# Side-chain replacements in a nanobody directed at a spider DUF7041 protein

The starting nanobody covers a mostly helical, largely nonpolar patch on a DUF7041 domain-containing protein from Araneoidea, with a loop serine at one edge and an arginine at another.

Target sequence: MLSLNMEDISAVKIPAFVSSHPALWFSMLEPTFDLAVSKPITDERIKYNDCVSHLSPVATMAVRDVILSPVSTNPYSKLKEEVIARCG

Starting nanobody: QVQLQESGGGLVQAGGSLRLSCAASGNTSSIDAMGWYRQAPGKEREFVAGIDDEGTLYADSVKGRFTISRDNAKNTVYLQMNSLKPEDTAVYYCAAFTATTRSEYWGQGTQVTVSS

The two are predicted to dock like this:
């Protein structure tokens, strides 16, 4: 198997999205990623997917364009920036 | 299956107001958020406003002028559009989002035209 599956990452408890304070949520989320043992490229994709899957429904709508057309470089960082800007 | 039907579009002069409605039917219990997008000719569809159980969000371009609200008994969302500008001219699409399946449902759109 050449890739991690989402079940391996789901064992790390992702904090519930804080729609009233997205920057706080990212501050809670990112230490969780630090506990994972992964390669940097795998970490970016996993962080991105964990973020997308835990956004509130309306936050997902607000960043729909970012999700449908992710940037090729540092997609997690771009998504974080846009979620904080549009939902904060 | 969720079906969305928009209404309330039309022609209005700058500074005027319109109220859009979007009625959902079908498996409405699966809907986690509803909202509005708009698309002007030659431009990409953009988010306007959305509502879920936790609250509302607005695009910066409409904050203070547009208000989204929901009537859960009627499975209907509304977009009250005040202080309309010519740049608000677009087809407005209602959308519904289900988080579990990540499915999107779209209405057919309603034209809003704001004349100067």
């Amino acid at each position: 198997m050449l890739s991690l599956n989402m079940e391996d990452i789901s064992a790390v408890k992702i904090p519930a999205f804080v729609s009233s304070h997205p920057a706080l949520w990212f501050s809670m989320l990112e230490p969780t990623f630090d506990l994972a043992v992964s390669k940097p490229i795998t970490d970016e994709r996993i962080k991105y997917n964990d973020c997308v899957s835990h956004l509130s429904p309306v936050a997902t709508m607000a960043v729909r364009d970012v999700i449908l057309s992710p940037v090729s470089t540092n997609p997690y960082s771009k998504l974080k920036e846009e979620v904080i800007a549009r939902c904060g | 299956q969720v079906q969305l039907q928009e209404s309330g579009g039309g022609l209005v002069q700058a500074g005027g107001s319109l109220r859009l409605s979007c009625a959902a039917s079908g498996n409405t219990s699966s809907i986690d958020a509803m909202g509005w997008y708009r698309q002007a000719p030659g431009k990409e569809r953009e988010f306007v406003a959305g509502i879920d159980d936790e609250g509302t969000l607005y695009a910066d371009s409409v904050k203070g002028r547009f208000t989204i609200s929901r009537d859960n008994a009627k499975n209907t969302v509304y977009l009250q559009m005040n202080s309309l500008k010519p740049e608000d001219t677009a087809v407005y699409y209602c959308a519904a989002f289900t988080a579990t399946t990540r499915s999107e449902y779209w209405g057919q759109g309603t034209q809003v035209t704001v004349s100067s």

All structures and binding effects here come from computation, not from experiment. Residues are numbered sequentially along each chain, not by an antibody scheme. Each round is compared with the baseline, the best design up to that point.

Initially, binder Asp32 and Ala33 in CDR1 rest on target Pro57, while Asp52 and Leu57 in CDR2 meet target Val58. Framework Tyr37 and Phe47 join CDR3 Phe97 around target Met61. Binder Glu54 hydrogen-bonds to target Ser19, and binder Glu104 forms a salt bridge with target Arg64.

## Round 1: p.Glu54Tyr + p.Leu57Thr + p.Glu104Leu

Predicted binding is weaker, and the baseline stays. In CDR2, Tyr54 trades the hydrogen bond to target Ser19 for packing on target Pro57, while Thr57 keeps target Cys87 but loses Val58. In CDR3, Leu104 lies against target Met61 and Arg64 but cannot form the salt bridge, a plausible cost.

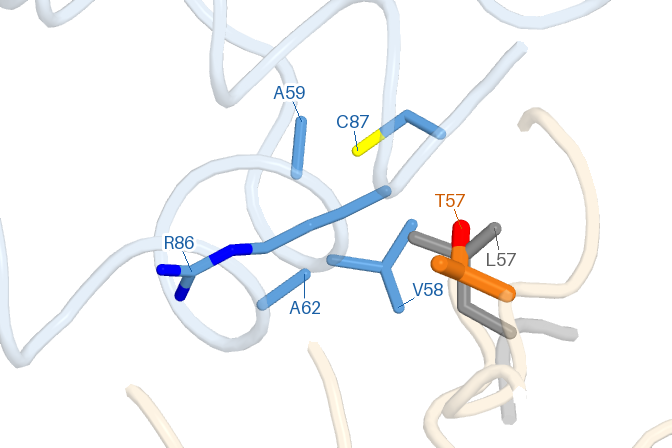
The p.Leu57Thr replacement near target Val58 and Cys87, with the old side chain gray, the new one orange and target residues blue. The close-ups each come from a single predicted structure, whose polar contacts are dashed; only those that persist from model to model count as bonds in the text.

## Round 2: p.Ala33Gln + p.Ser103Ile

This pair is predicted to be strongly deleterious, and no reliable binding mode emerges. Binder Ala33 sits against target Pro57, where glutamine may be too long. Ser103 in CDR3 has no stable target contact to lose.

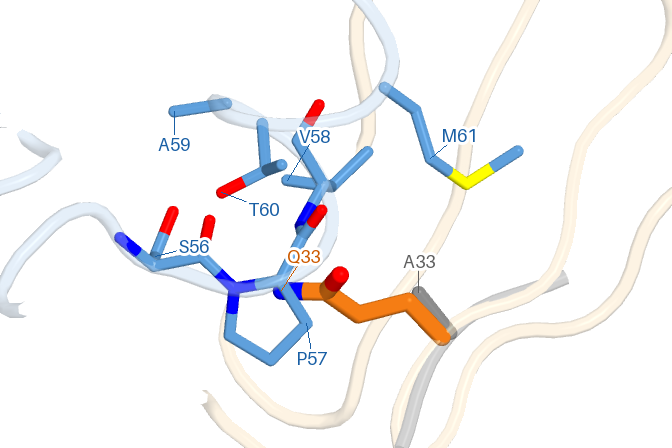
The p.Ala33Gln replacement, overlaid on the baseline pose, near target Pro57, Val58 and Met61.

## Round 3: p.Ile51Ser + p.Asp52Gly

These CDR2 replacements are predicted to be neutral and are not retained. Binder position 51 only grazes target Val58, before and after. Gly52 gives up the aspartate's packing and hydrogen bond to the Val58 backbone, while binder Ala33 gains contact with that valine. The hydrogen bond therefore appears dispensable here.

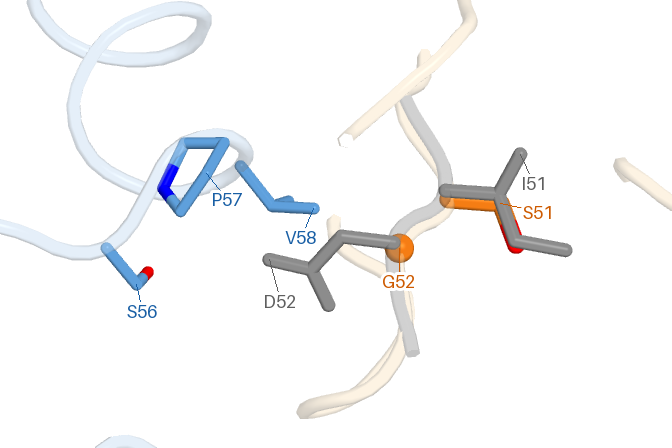
The p.Ile51Ser and p.Asp52Gly replacements beside target Ser56, Pro57 and Val58.

## Round 4: p.Ala33Asp + p.Ile51Gln + p.Ala99Val

The variant is predicted to bind far more weakly and cannot be placed with confidence. Asp33 would press a charge against the nonpolar ring of target Pro57. Binder Ile51 and Ala99 only skim target Val58 and Pro57, respectively, but their replacements may also contribute.

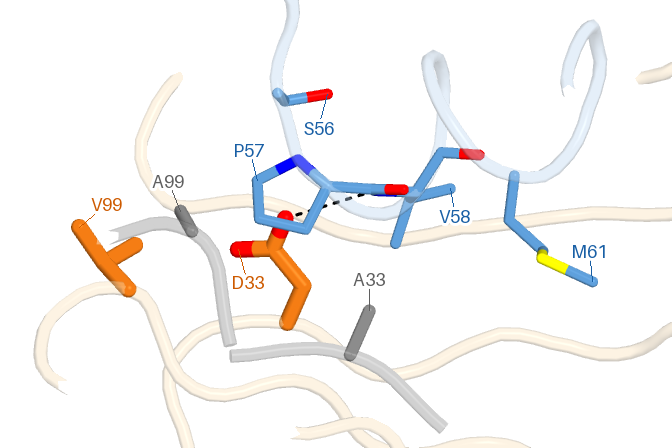
The p.Ala33Asp and p.Ala99Val replacements near target Pro57, Val58 and Met61.

## Round 5: p.Ala33Met + p.Gly35Ile

Predicted binding is much weaker, with no dependable pose. Both replacements enlarge small CDR1 residues, one against target Pro57 and one close to target Met61. The new side chains are nonpolar like the patch, so crowding seems likelier than chemical mismatch.

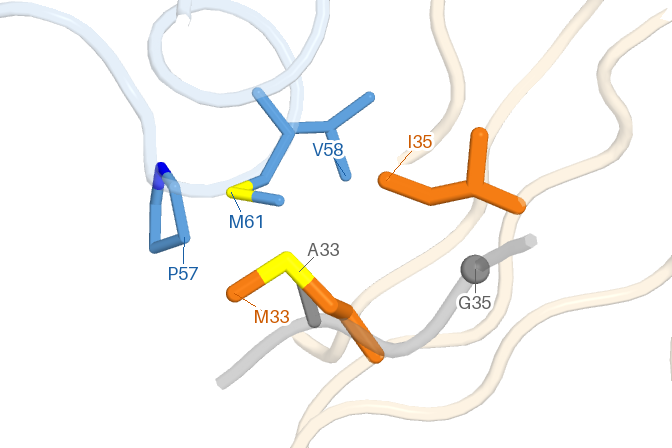
The p.Ala33Met and p.Gly35Ile replacements with target Pro57, Val58 and Met61.

## Round 6: p.Asp32Gln + p.Gly50Tyr + p.Ile51Leu

The predicted effect is severely deleterious, leaving the orientation uncertain. In the baseline, binder Asp32 contacts target Pro57, and Gly50 and Ile51 brush target Val58. Tyrosine in place of glycine adds the most volume and may obstruct the approach to that valine.

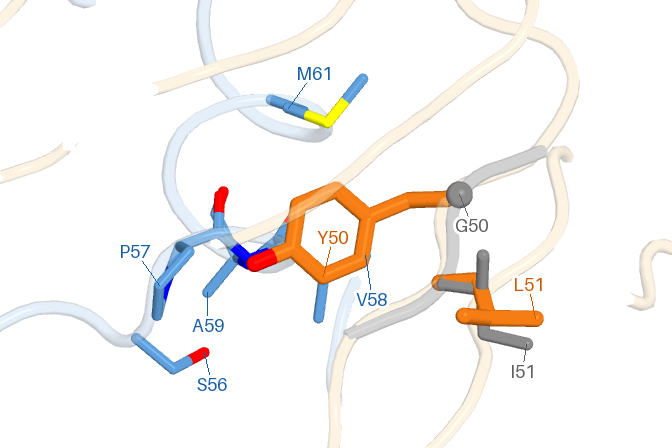
The p.Gly50Tyr and p.Ile51Leu replacements, overlaid on the baseline pose, near target Val58 and Met61.

## Round 7: p.Arg102Asn + p.Glu104Pro

This CDR3 variant is predicted to bind much more weakly and has no trustworthy pose. Binder Arg102 makes only glancing contact with target Val52. Pro104 removes the charge that pairs with target Arg64 and may also distort the loop.

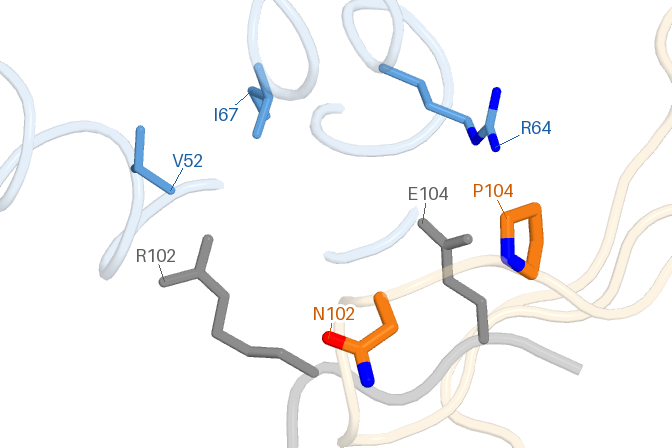
The p.Arg102Asn and p.Glu104Pro replacements near target Val52, Arg64 and Ile67.

## Round 8: p.Asp32Ile + p.Asp52Ala + p.Leu57Tyr

A large loss of binding is predicted, and the complex is poorly defined. The original residues contact target Pro57, Val58 and Cys87. Since the hydrogen bond of binder Asp52 seems expendable in round 3, suspicion falls more on branched Ile32 or bulky Tyr57.

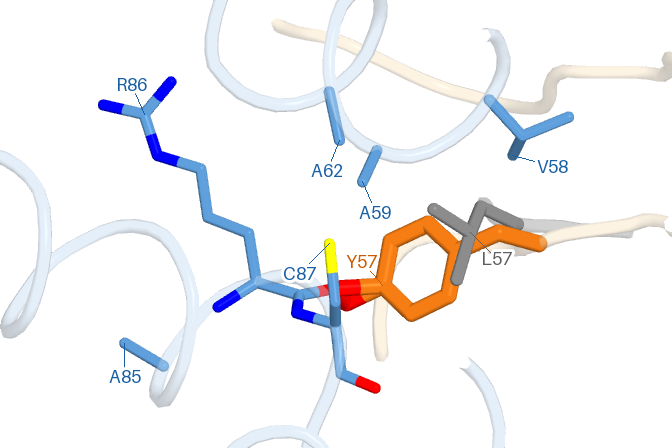
The p.Leu57Tyr replacement near target Val58, Ala62 and Cys87.

## Round 9: p.Thr56Gln + p.Arg102Met + p.Ser103Lys

Predicted binding is stronger, and all three replacements enter the baseline. Where binder Arg102 only grazed the target, Met102 lies against target Thr60, Arg64, Ile67 and Leu68, with a backbone hydrogen bond to Arg64. A flexible, uncharged side chain plausibly suits these aliphatic surfaces better than a second arginine.

Gln56 in CDR2 gains a backbone hydrogen bond to target Ser19, whereas Lys103 hardly reaches target Arg64. Framework contacts also shift: binder Tyr37 and Trp106 leave Arg64, and Phe47 exchanges target Met61 for Cys87. Met102 makes the most extensive new contact, but its effect is not isolated.

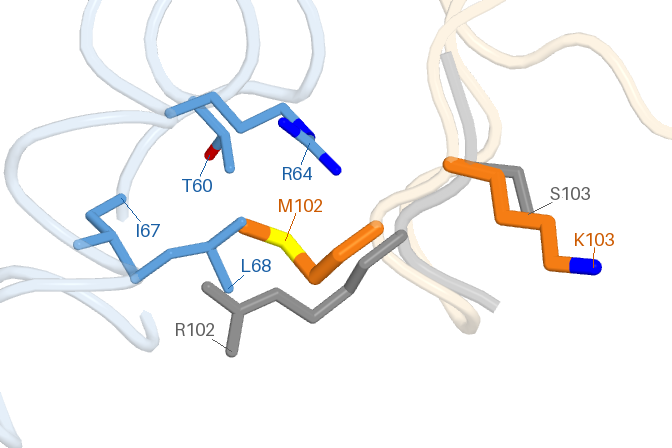
The p.Arg102Met and p.Ser103Lys replacements near target Thr60, Arg64, Ile67 and Leu68, with the old binder overlaid on the new pose.

## Round 10: p.Glu54Tyr + p.Leu57Thr

The pair is predicted to be beneficial and is carried forward. Binder Glu54 now only skims target Ser56 and Pro57, and Tyr54 packs on the proline, a favorable partner for aromatic rings. Thr57 keeps target Val58 and Cys87 but releases Ser19 and Ala59, and binder Gln56 loses its hydrogen bond.

The same pair accompanies p.Glu104Leu in round 1. That points to Leu104 as the earlier liability, although the baselines differ.

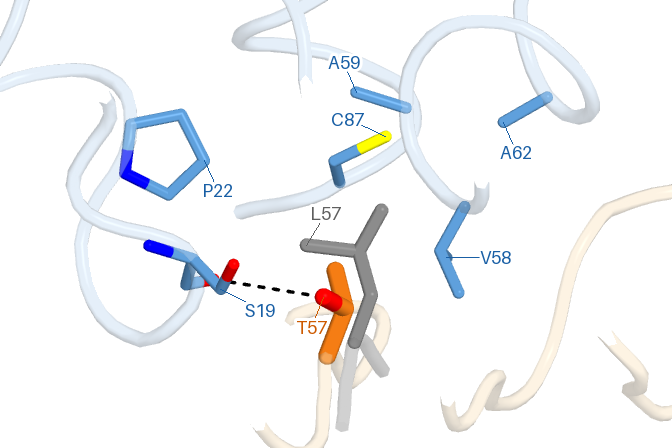
The p.Leu57Thr replacement near target Ser19, Val58, Ala59 and Cys87.

## Round 11: p.Asp52Thr + p.Ala59Pro + p.Glu104Lys

Binding is predicted to be far weaker, and no credible pose results. Lys104 puts a positive charge where glutamate pairs with target Arg64, suggesting repulsion. Thr52 adds branching beside target Pro57 and Val58, and Pro59, near target Arg86, may strain CDR2.

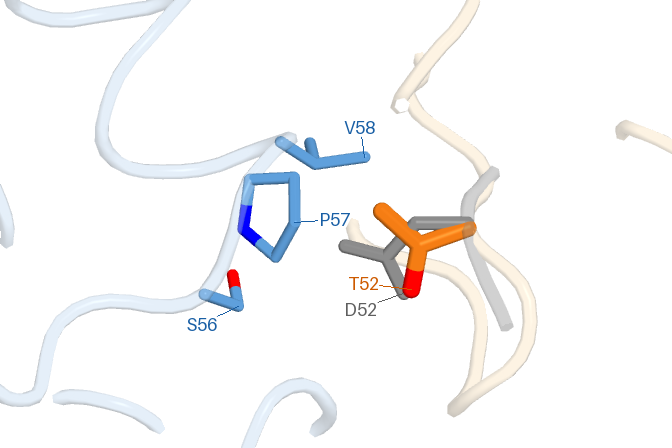
The p.Asp52Thr replacement, overlaid on the baseline pose, beside target Ser56, Pro57 and Val58.

## Round 12: p.Gly35Pro + p.Tyr54Leu + p.Thr57Ser

The variant is predicted to bind much more weakly. Binder Pro35 presses on target Met61, and Tyr37 loses its hydrogen bond to that residue's backbone. Leu54 contacts target Ser56 instead of Pro57, and Ser57 trades target Val58 and Cys87 for a hydrogen bond to the Ser19 backbone. The new contacts apparently do not compensate.

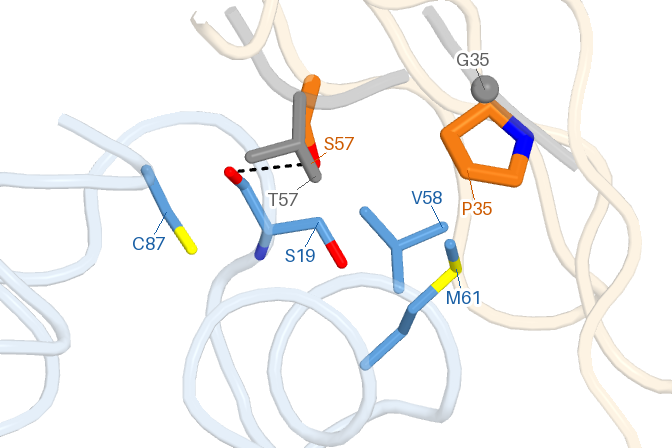
The p.Gly35Pro and p.Thr57Ser replacements with target Ser19, Val58, Met61 and Cys87.

## Round 13: p.Gly35Tyr + p.Ala95Ile

These replacements are predicted to be highly deleterious, and placement becomes unreliable. Binder Gly35 and Ala95, at the base of CDR3, both lightly touch target Met61. Larger residues probably fill the space that the methionine needs.

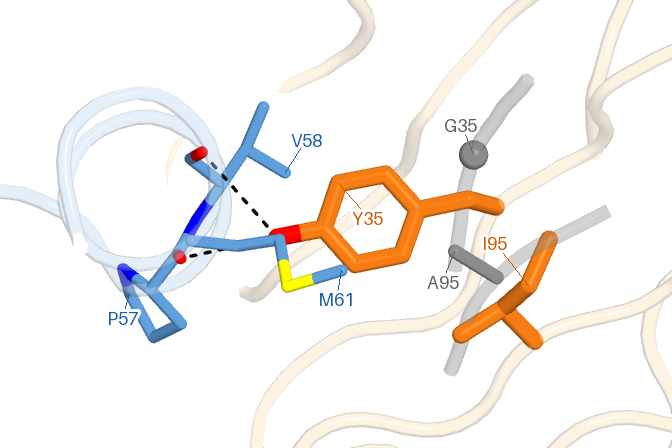
The p.Gly35Tyr and p.Ala95Ile replacements near target Pro57, Val58 and Met61.

## Round 14: p.Gly35Leu + p.Ile51Trp + p.Asp52Leu

Predicted binding is far weaker, without a well-defined complex. Leu35 adds bulk beside target Met61, as Trp51 and Leu52 do near target Val58. Overfilling is a reasonable inference, but no single replacement can be blamed.

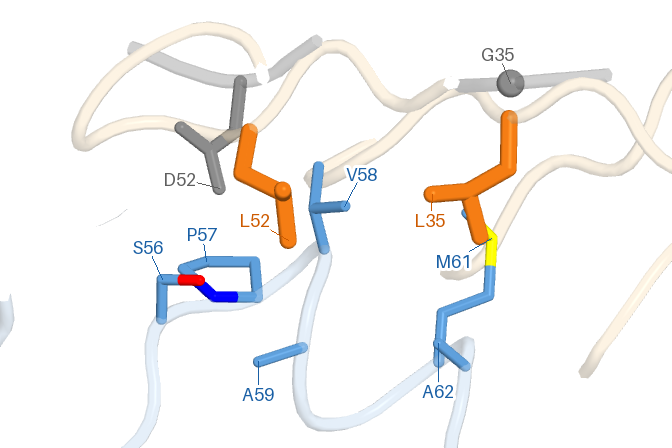
The p.Gly35Leu and p.Asp52Leu replacements, overlaid on the baseline pose, near target Pro57, Val58 and Met61.

## Round 15: p.Met102Tyr + p.Glu104Gln

The variant is predicted to bind more weakly, so the baseline is kept. Binder Tyr102 reproduces the methionine's contacts with target Thr60, Arg64, Ile67 and Leu68. Gln104 still lies against Arg64 but forms no salt bridge, making the missing charge the more evident explanation.

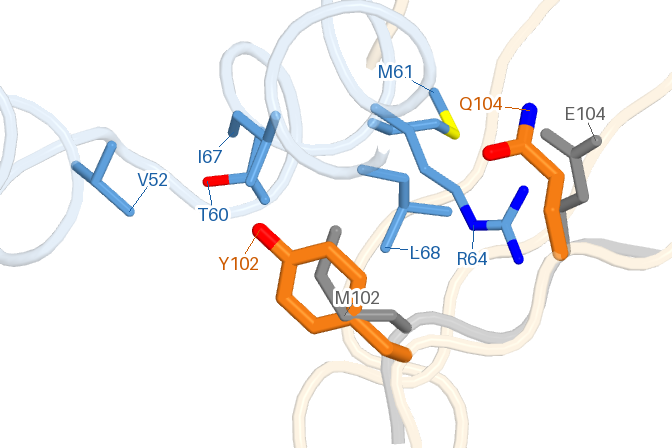
The p.Met102Tyr and p.Glu104Gln replacements near target Thr60, Arg64, Ile67 and Leu68.

## Round 16: p.Tyr54Trp + p.Phe97Gln

A strongly deleterious effect is predicted. Binder Trp54 retains target Pro57, but Gln97 keeps only Met61 of the phenylalanine's two partners, losing Thr60. Binder Ala33, Phe47 and Thr57 all leave target Val58, despite framework gains at Met61 and Arg64. Removing the central aromatic ring may reseat the nanobody.

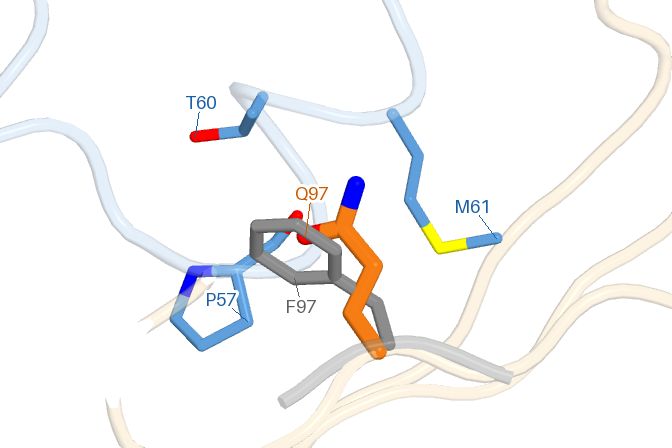
The p.Phe97Gln replacement near target Pro57, Thr60 and Met61, with the old binder overlaid on the new pose.

## Round 17: p.Asp32Arg + p.Ala95Asp

Predicted binding is much weaker. Binder Arg32 contacts target Pro57 as the aspartate does, so contacts reveal little about this charge reversal. Asp95 brings a carboxylate against target Met61, and binder Tyr37 stops packing there. Burying that charge is probably costly.

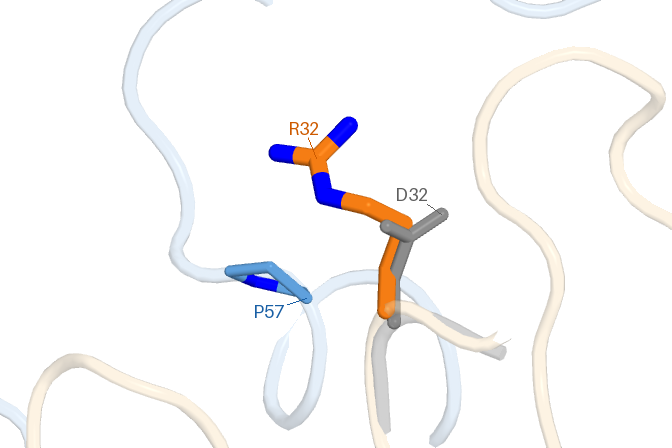
The p.Asp32Arg replacement beside target Pro57.

## Round 18: p.Gly50Ile + p.Asp52Met + p.Ala59Asp

This CDR2 variant is predicted to bind far more weakly, and its pose is unresolved. Ile50 and Met52 may crowd target Val58. Asp59 replaces an alanine at the fringe of target Arg86, but any attraction between them cannot be assessed.

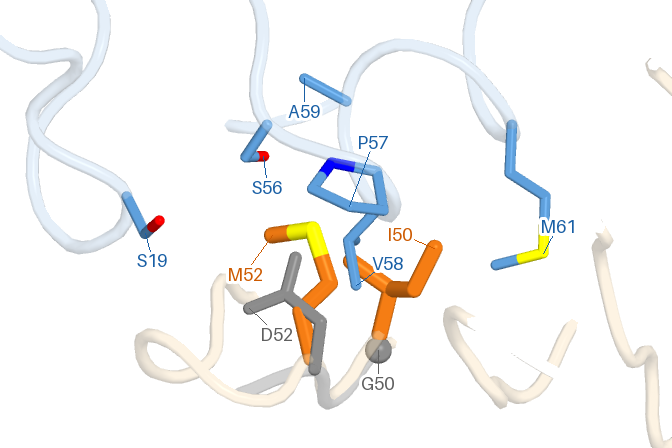
The p.Gly50Ile and p.Asp52Met replacements, overlaid on the baseline pose, near target Pro57, Val58 and Met61.

## Final design

The best design is the baseline from round 10, carrying p.Glu54Tyr + p.Thr56Gln + p.Leu57Thr + p.Arg102Met + p.Ser103Lys. It is predicted to bind much more tightly than the starting nanobody, with moderate confidence in the modelled interface.

Final nanobody: QVQLQESGGGLVQAGGSLRLSCAASGNTSSIDAMGWYRQAPGKEREFVAGIDDYGQTYADSVKGRFTISRDNAKNTVYLQMNSLKPEDTAVYYCAAFTATTMKEYWGQGTQVTVSS

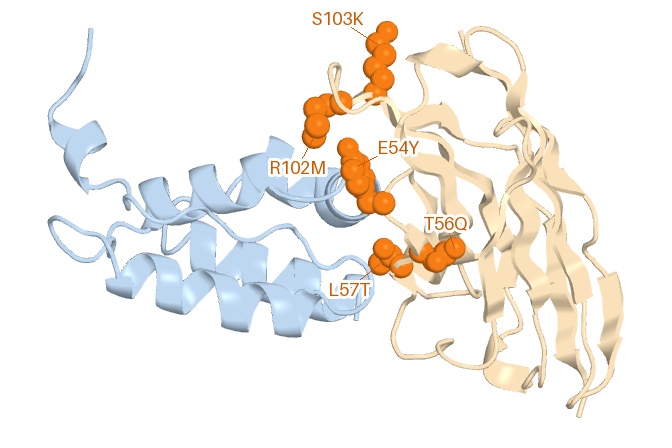
The final complex, with the target pale blue, the binder pale orange and side chains that differ from the start shown as orange spheres.

## What the target wants from a binder

The predictions favor close, largely nonpolar coverage of target Pro57, Val58, Thr60 and Met61. On the binder, this means aromatic residues at 37, 47, 54 and 97, with Tyr37 also hydrogen-bonding to the target Met61 backbone, and a compact threonine at 57 against target Val58 and Cys87. In CDR3, they favor an uncharged, hydrophobic residue at 102 that reaches target Ile67 and Leu68, and a glutamate at 104 facing target Arg64.

Binder positions 33, 35, 50 and 95 appear to need glycine or alanine, and 52 seems best kept no larger than aspartate. Every replacement occurs alongside others, so these preferences are inferences. The predictions argue against adding bulk at those positions, placing charge against target Pro57 or Met61 from positions 33 or 95, and removing or reversing the negative charge beside target Arg64.